Ubiquitin-like protein 3 from mouse confronts an antibody with a mixed chemical surface. Nonpolar side chains on its strands and loops lie among arginines, histidines and exposed backbone, so a binder must displace water from the former without leaving the latter short of polar partners.

The target sequence is: MSSHVPADMINLRLILVSGKTKEFLFSPNDSASDIAKHVYDNWPMDWEEEQVSSPNILRLIYQGRFLHGNVTLGALKLPFGKTTVMHLVARETLPEPNSQGQRNREKTGESNCC

The starting antibody Fv is: VH: EVQLVESGAEVKKPGSSVKVSCKASGYNFLSYAIHWVRQAPGQGLEWMGGILIILNAQYYAQKFQGRVTITADESTSTAYMELSSLRSEDTAVYYCARLNLADEPDDDVWGQGTTVTVSS VL: QSALTQPASVSGSLGQSVTISCTGTSSDVGGENYVSWYQQHPGKAPNLMIYETTRASGVSNRFSGSKSGNTASLTISGLQAEDEADYYCSSNATNTDDVFGGGTKLTVL

A model of the two together, with the target as the first chain:
């Protein structure tokens, strides 16, 4: 519980499929793409096993839907000074050779989509 | 080729349930949501709900909350929609779809539709 | 009951242009939100035509999408008989169950 979120910022608690969480501060002008890039560039140490090869495969999920990369936090009308929960997932852009729906948490730096 | 193939037409009595399947192929099933959209005869498209398969998280339109159950089986790349306590007004074509709600234009894929008829 | 408002019907003559509107709010049509347009012929699944202003693969350049304020528009130029269909707008907004507009029947005269 964070009561110290700056009044002009939006605190996102991001949840991975693994259940790991981390909080990041963003402005209402930050888009889903900006957030993915920022998290990629500032990847938490305890998320090492979930490392991805590119920010471009990261997607945010909010209220049951994937956010388009251009959607800003301000467009979602998220409350300032409060914590909002979202999921951060890795999504491959191409079909995997084995499409049985396996959730591959590949080692960092490896991409299966290209 | 990316495809969604639905189960065959159903004729049901009021008060019963129907379960429609949606088999996905040609893409990574976990990487996309599957949505269910229905269309009554002569009416518009009505979103019922969807599943974020990677999270095993379901989201339902308020109108259908409590009557619809959406599931997925990763091992067969198949999504399911079950609608219970059927009424005559549930007569419709039921589509599964990878909807372009937050993705690129070419990610939009629809099943062929499953006609469900509810009559006594 | 749809938050996205479309006219129930529009009509145009062969070779002319028509515009179908989709009006919502700054939370679904306006701002950074994206509007898509679907074409549906009788007995067929909907087919994505336009995502924002981008045409889906294989869609004729006679179809174009635009947005001004809280109104998105689908314009079909050079109307052909095959364009007679139902058209639906949809929004990428996450705050509503109203994913699709009410639909517009296009009649080609």
């Amino acid at each position: 519980m964070s009561s110290h979120v700056p009044a002009d910022m939006i605190n996102l608690r991001l949840i991975l499929v693994s259940g790991k969480t981390k909080e990041f501060l963003f402005s209402p002008n930050d888009s889903a793409s900006d957030i993915a890039k920022h998290v990629y560039d500032n990847w938490p140490m305890d998320w090492e096993e979930e490392q991805v090869s590119s920010p471009n495969i990261l997607r945010l999920i909010y209220q049951g839907r994937f956010l388009h990369g251009n959607v800003t936090l301000g467009a979602l009308k998220l409350p300032f000074g409060k914590t909002t929960v979202m999921h951060l997932v890795a999504r491959e852009t191409l079909p995997e050779p084995n499409s049985q729906g396996q959730r591959n948490r590949e080692k960092t730096g490896e991409s299966n989509c290209c | 080729e990316v495809q969604l193939v639905e189960s065959g037409a159903e004729v049901k009595k009021p008060g019963s349930s129907v379960k429609v399947s949606c088999k996905a192929s040609g893409y990574n099933f976990l990487s996309y949501a599957i949505h269910w959209v229905r269309q009554a005869p002569g009416q518009g498209l009505e979103w019922m709900g969807g599943i974020l398969i990677i999270l095993n998280a379901q989201y339902y339109a308020q109108k259908f909350q409590g009557r619809v159950t959406i599931t997925a089986d990763e091992s067969t790349s198949t999504a399911y929609m079950e609608l219970s306590s059927l009424r005559s007004e549930d007569t419709a074509v039921y589509y599964c779809a990878r909807l372009n709600l937050a993705d690129e234009p070419d990610d939009d894929v629809w099943g062929q539709g499953t006609t469900v008829t509810v009559s006594s | 009951q749809s938050a996205l408002t479309q006219p129930a019907s529009v009509s145009g003559s062969l070779g002319q242009s028509v515009t179908i509107s989709c009006t919502g709010t700054s939370s679904d049509v306006g701002g950074e939100n994206y509007v898509s347009w679907y074409q549906q012929h009788p007995g067929k699944a909907p087919n994505l035509m336009i995502y924002e202003t981008t045409r889906a693969s294989g869609v004729s350049n006679r179809f174009s999408g635009s947005k001004s304020g809280n109104t998105a528009s689908l314009t079909i130029s050079g109307l052909q008989a095959e364009d007679e269909a139902d058209y639906y707008c949809s929004s990428n907004a996450t705050n509503t169950d109203d994913v699709f507009g009410g639909g517009t029947k296009l009649t080609v005269l």

All structures and binding outcomes described here are computed predictions, with no experimental measurement behind them. Numbering is sequential along each chain; VH and VL mark the antibody's heavy and light chains.

Initially, VH Leu52, Ile54 and Leu55 in CDR-H2 cover a patch formed by target Val17, Ile61, Gly64, Phe66 and His87. VH Tyr32 rests on target Arg91, while VL engages target Arg65, His68 and Asn70.

The first round combines VH Phe29 to His, Ile53 to Tyr and Asp103 to Gln, and predicted binding is reduced. Of the original residues, only VH Asp103 reaches the target, grazing Arg59 and His68. The variant cannot be placed reliably, so the cause remains open.

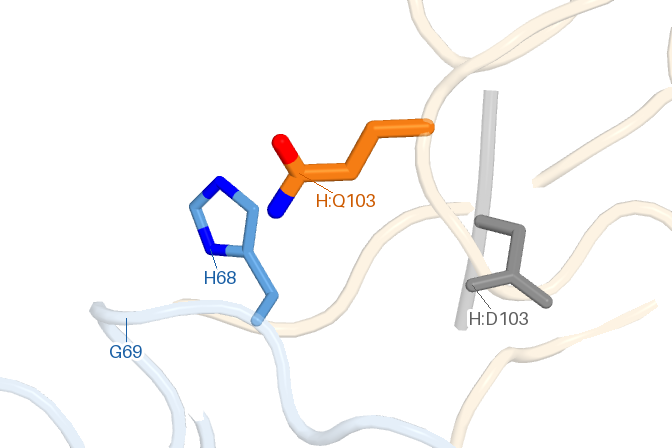
VH Asp103 to Gln near target His68 and Gly69, with the old binder overlaid on the new pose (old side chain gray, new orange, target residues blue). Dashes in these pictures mark polar contacts in a single prediction; the text goes by what most predictions agree on, which may be fewer bonds.

VH Ile54 to Leu and Leu55 to Val, with VL Thr94 to Asn, are computed to be unfavorable. All replace residues that lie against the target: at Val17, at Ile61 and His87, and at Arg65, respectively. Disturbed packing is plausible, although no dependable pose confirms it.

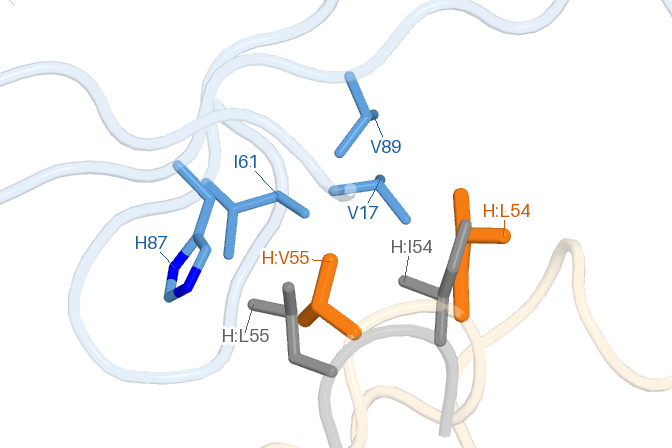
VH Leu55 to Val and Ile54 to Leu by target Val17, Ile61, His87 and Val89, with the old binder overlaid on the new pose.

With VH Ala102 to Gly, predicted binding is improved, and the variant becomes the incumbent, the design on which further mutations are made. This CDR-H3 position only brushes the target near His68 in either form. Removing the methyl group may let the loop settle differently: the pose shifts, and VH Ser31 gains a hydrogen bond to the backbone of target Glu92.

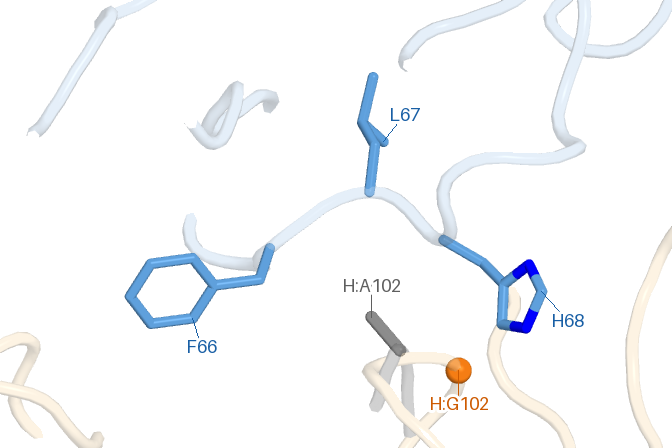
VH Ala102 to Gly beside target Phe66, Leu67 and His68.

The next round joins VH Leu30 to Lys and Leu55 to Ile with VL Asp98 to Trp. The predicted effect is strongly positive, and all are retained. VH Ile55 covers target Ile61 and His87 as leucine did, while the other positions lack stable contacts just before and after the change. As the complex shifts, VH Asn28 bonds to the target Glu92 backbone, though some CDR-H2 packing is lost. These contacts explain neither the size of the gain nor which mutation supplies it.

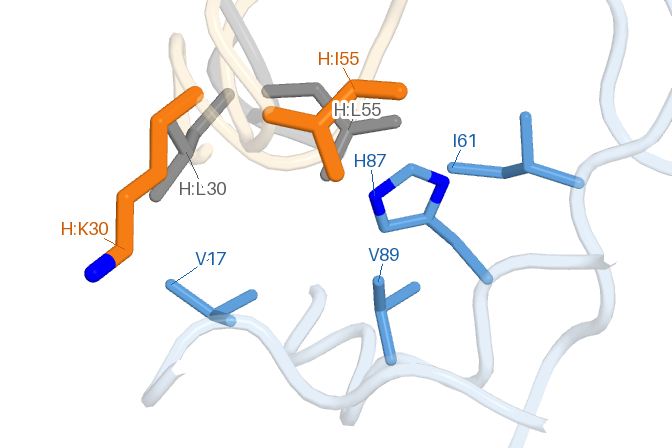
VH Leu55 to Ile and Leu30 to Lys, with target Val17, Ile61, His87 and Val89.

VH Gly26 to Ile is computed to be unfavorable. Glycine makes no lasting contact, and isoleucine merely skims target Glu96. Contacts form elsewhere, but VH Tyr32 leaves target Thr93.

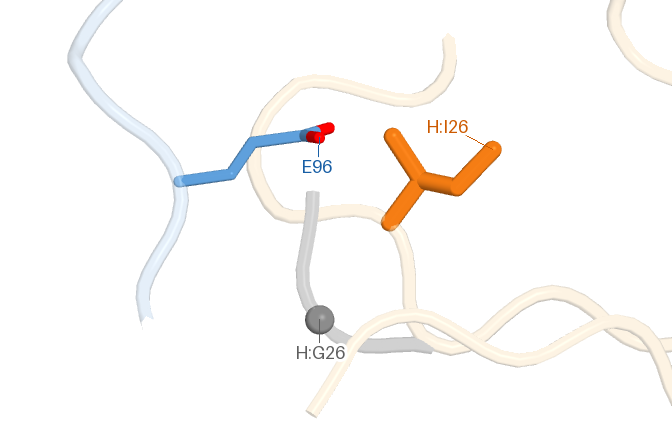
VH Gly26 to Ile near target Glu96, with the old binder overlaid on the new pose.

For VH Gly26 to Val, the predicted effect is also negative. Valine finds no steady partner, VH Tyr32 again leaves target Thr93, and VH Asn28 loses its bond to target Glu92. Both β-branched replacements may distort a CDR-H1 conformation that glycine permits.

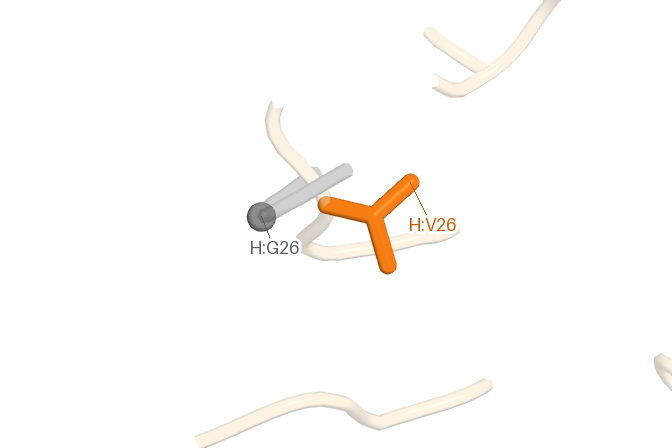
VH Gly26 to Val, with no target residue near enough to draw.

When VH Leu101 to Glu and Gly102 to Asp accompany VL Asp97 to Pro, predicted binding is reduced. Previously marginal positions become engaged: VH Glu101 bonds to the backbone of target Phe66, and VH Asp102 forms salt bridges with target Arg59 and Arg91. However, CDR-H1 loses hydrogen bonds to target Arg91 and Glu92, which may outweigh these gains.

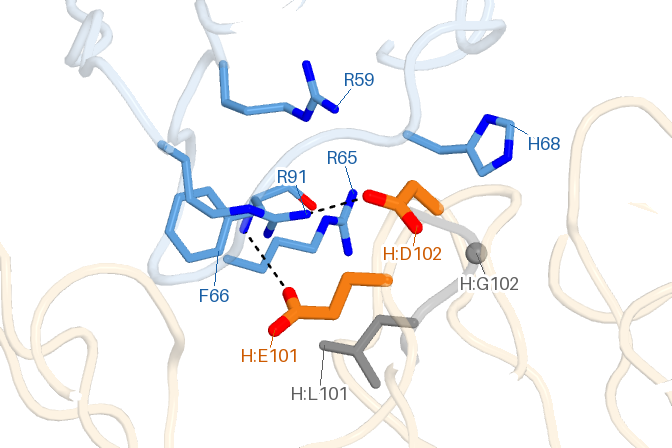
VH Gly102 to Asp and Leu101 to Glu among target Arg59, Phe66 and Arg91.

Together, VH Gly26 to Trp, Ile55 to Ser and Asp103 to Tyr are computed to be highly unfavorable. No reliable pose results. Serine withdraws nonpolar surface from target Ile61 and His87, and tyrosine cannot reproduce the salt bridges from VH Asp103 to target Arg59 and Arg91. Either change, or the loss of glycine, could contribute.

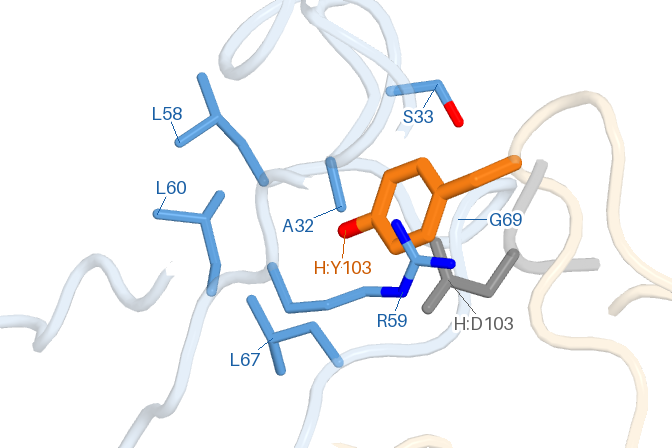
VH Asp103 to Tyr near target Arg59, Leu67 and Gly69, with the old binder overlaid on the new pose.

VH Ile55 to Phe alone has a strongly negative predicted effect. Isoleucine fits against target Ile61 and His87, whereas the variant has no trustworthy placement. The ring is probably too bulky, suggesting that shape matters here as well as hydrophobicity.

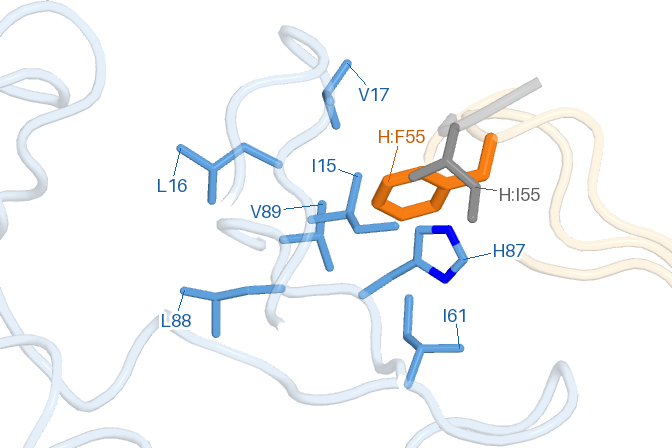
VH Ile55 to Phe among target Val17, Ile61, His87 and Val89.

Combining VH Asn100 to Gly, Leu101 to Glu and Gly102 to Asp reduces predicted binding. Here VH Glu101 pairs with target Arg59 and Arg91, and VH Asp102 bonds to target His68, replacing glancing contacts. The added interactions do not explain the decline; desolvating the acids or loosening the loop may be costly.

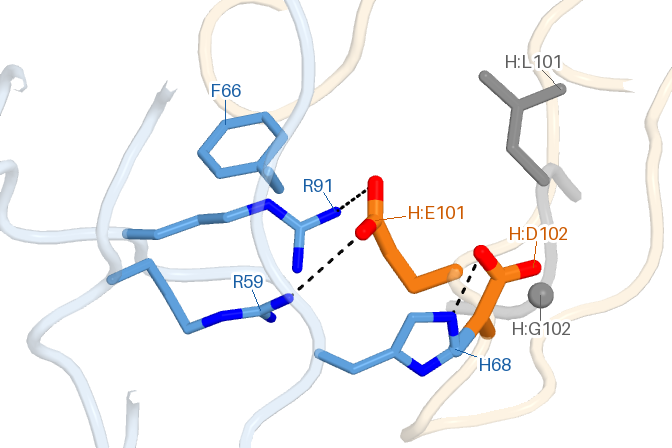
VH Leu101 to Glu and Gly102 to Asp by target Arg59, Phe66, His68 and Arg91, with the old binder overlaid on the new pose.

After VL Asn33 to Gly, predicted binding is sharply reduced. A faint contact with target Arg65 disappears, while VH Tyr59 and VL Thr96 separate from target Gly64 and Gln63, respectively. So large an effect suggests that asparagine supports the shape of CDR-L1.

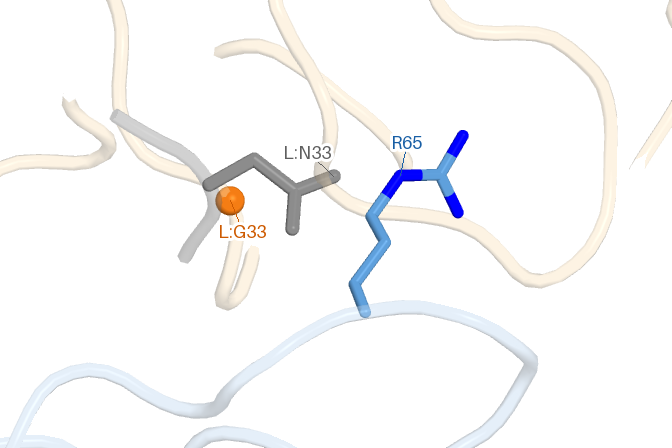
VL Asn33 to Gly beside target Arg65.

VH Tyr32 to Trp is computed to be unfavorable. Packing at this position moves from target Thr93 to Arg91, and neighboring residues gain contacts. The larger ring may force a poorer fit, but the contacts alone do not show why.

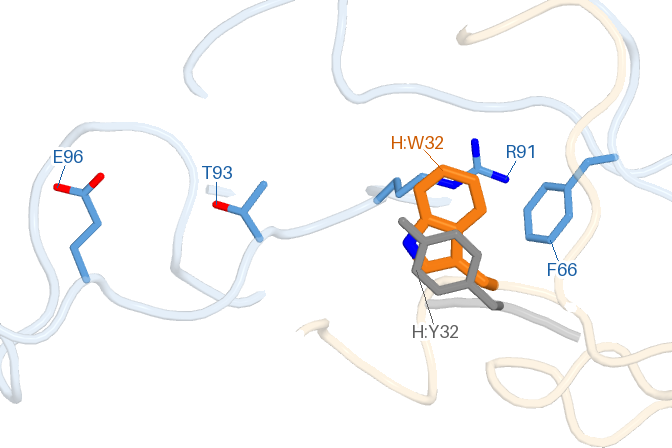
VH Tyr32 to Trp with target Phe66, Arg91, Thr93 and Glu96.

VH Leu101 to Glu and Gly102 to Asp, now with VL Glu32 to Tyr, leave predicted binding essentially unchanged, and the incumbent stays. The acids again engage target Phe66, Arg59 and Arg91. Where VL Glu32 met target Ala75, tyrosine lies against target Val71 and Leu76 and bonds to Arg65, perhaps offsetting a cost of the acidic pair.

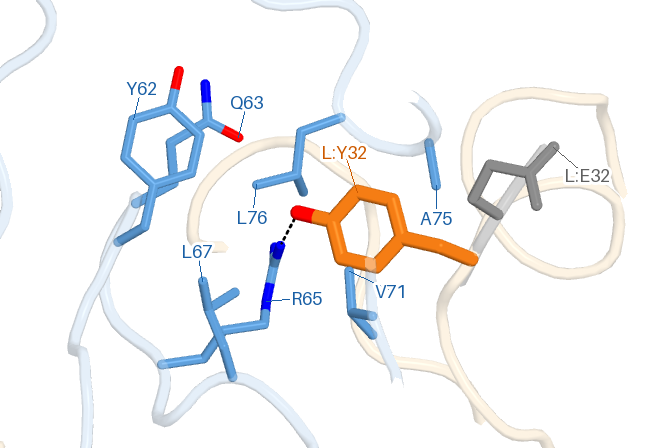
VL Glu32 to Tyr among target Arg65, Val71, Ala75 and Leu76.

The following round combines VH Leu101 to Glu with VL Glu32 to Tyr and Asp97 to Pro. Its predicted effect is slightly positive, making it the incumbent. VH Glu101 bonds to the target Phe66 backbone, VL Tyr32 covers target Ala75 and Leu76, and VL Pro97 meets target Gly64, where aspartate had no stable contact. Keeping VH Gly102 may help, although no mutation is tested alone.

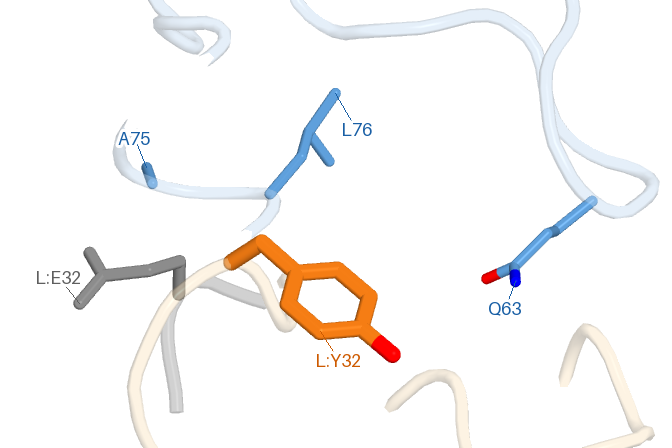
VL Glu32 to Tyr near target Gln63, Ala75 and Leu76.

With VH Tyr32 to Asn, predicted binding is slightly reduced. Ring packing against target Arg91 and Thr93 gives way to a hydrogen bond with Arg91, and VH Asp103 loses its salt bridges. The small amide seems an incomplete substitute for the aromatic surface.

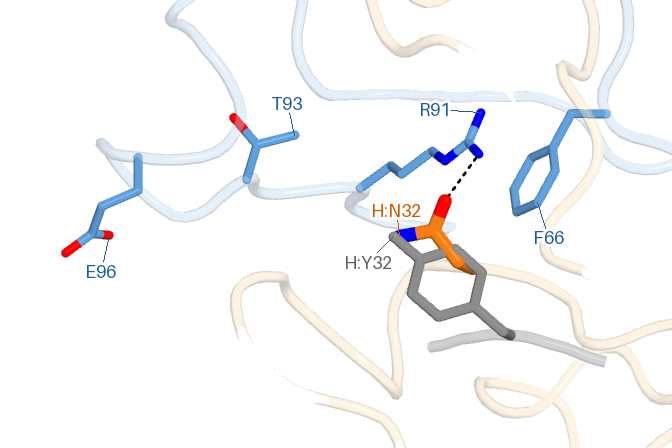
VH Tyr32 to Asn with target Phe66, Arg91, Thr93 and Glu96.

VH Leu52 to Ile is computed to be slightly favorable and is kept. Isoleucine preserves contact with target Gly64 and Phe66 and adds Ile61, while VH Ile54 regains target Val17. Moving the branch point apparently fits the same nonpolar volume more closely to the patch.

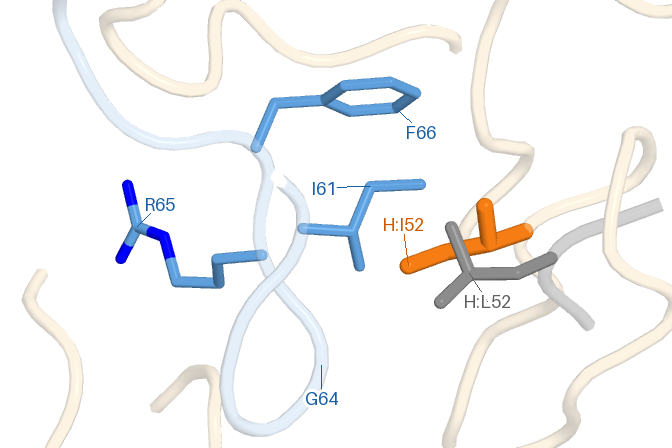
VH Leu52 to Ile beside target Ile61, Gly64, Arg65 and Phe66.

For VH Pro105 to Thr, the predicted effect is negative. Proline only grazes target Gly101, and threonine has no lasting partner. Despite new contacts nearby, hydrogen bonds to the backbone of target Glu92 and Phe66 are lost, suggesting that proline's rigidity helps position CDR-H3.

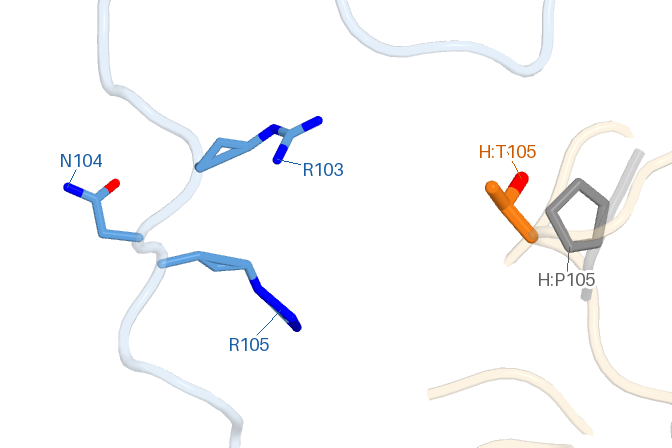
VH Pro105 to Thr near target Arg103, Asn104 and Arg105.

The best design of the series carries VH Lys30, Ile52, Ile55, Glu101 and Gly102 with VL Tyr32, Pro97 and Trp98. Its interface is modelled with confidence, and its predicted binding is greatly improved over the start.

Its sequence is: VH: EVQLVESGAEVKKPGSSVKVSCKASGYNFKSYAIHWVRQAPGQGLEWMGGIIIIINAQYYAQKFQGRVTITADESTSTAYMELSSLRSEDTAVYYCARLNEGDEPDDDVWGQGTTVTVSS VL: QSALTQPASVSGSLGQSVTISCTGTSSDVGGYNYVSWYQQHPGKAPNLMIYETTRASGVSNRFSGSKSGNTASLTISGLQAEDEADYYCSSNATNTPWVFGGGTKLTVL

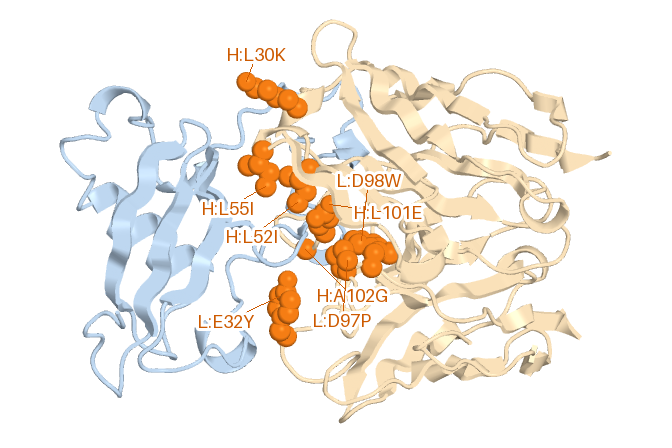
The final complex, with the target pale blue, the binder pale orange and side chains that differ from the start as orange spheres.

For this target, the predictions favor closely fitted aliphatic side chains flanked by polar anchors. Isoleucines at VH 52, 54 and 55 cover the patch around target Val17, Ile61, Phe66 and His87. Acidic VH Asp103 and Glu104 pair with target Arg59, the former also with Arg91, while VH Asn28, Ser31 and Glu101 bond to exposed target backbone. Tyrosines suit the periphery: VH 32 against target Arg91 and Thr93, VL 32 against target Ala75 and Leu76, and VL 34 and 51 against target His68. VL Pro97 and Trp98 lie along target Arg65.

The predictions also favor keeping residues that probably shape the loops, namely VH Gly26, Gly102 and Pro105 and VL Asn33. They disfavor phenylalanine at VH 55 and tryptophan or asparagine at VH 32, and they offer no gain for placing acids at both VH 101 and 102, even when new salt bridges form.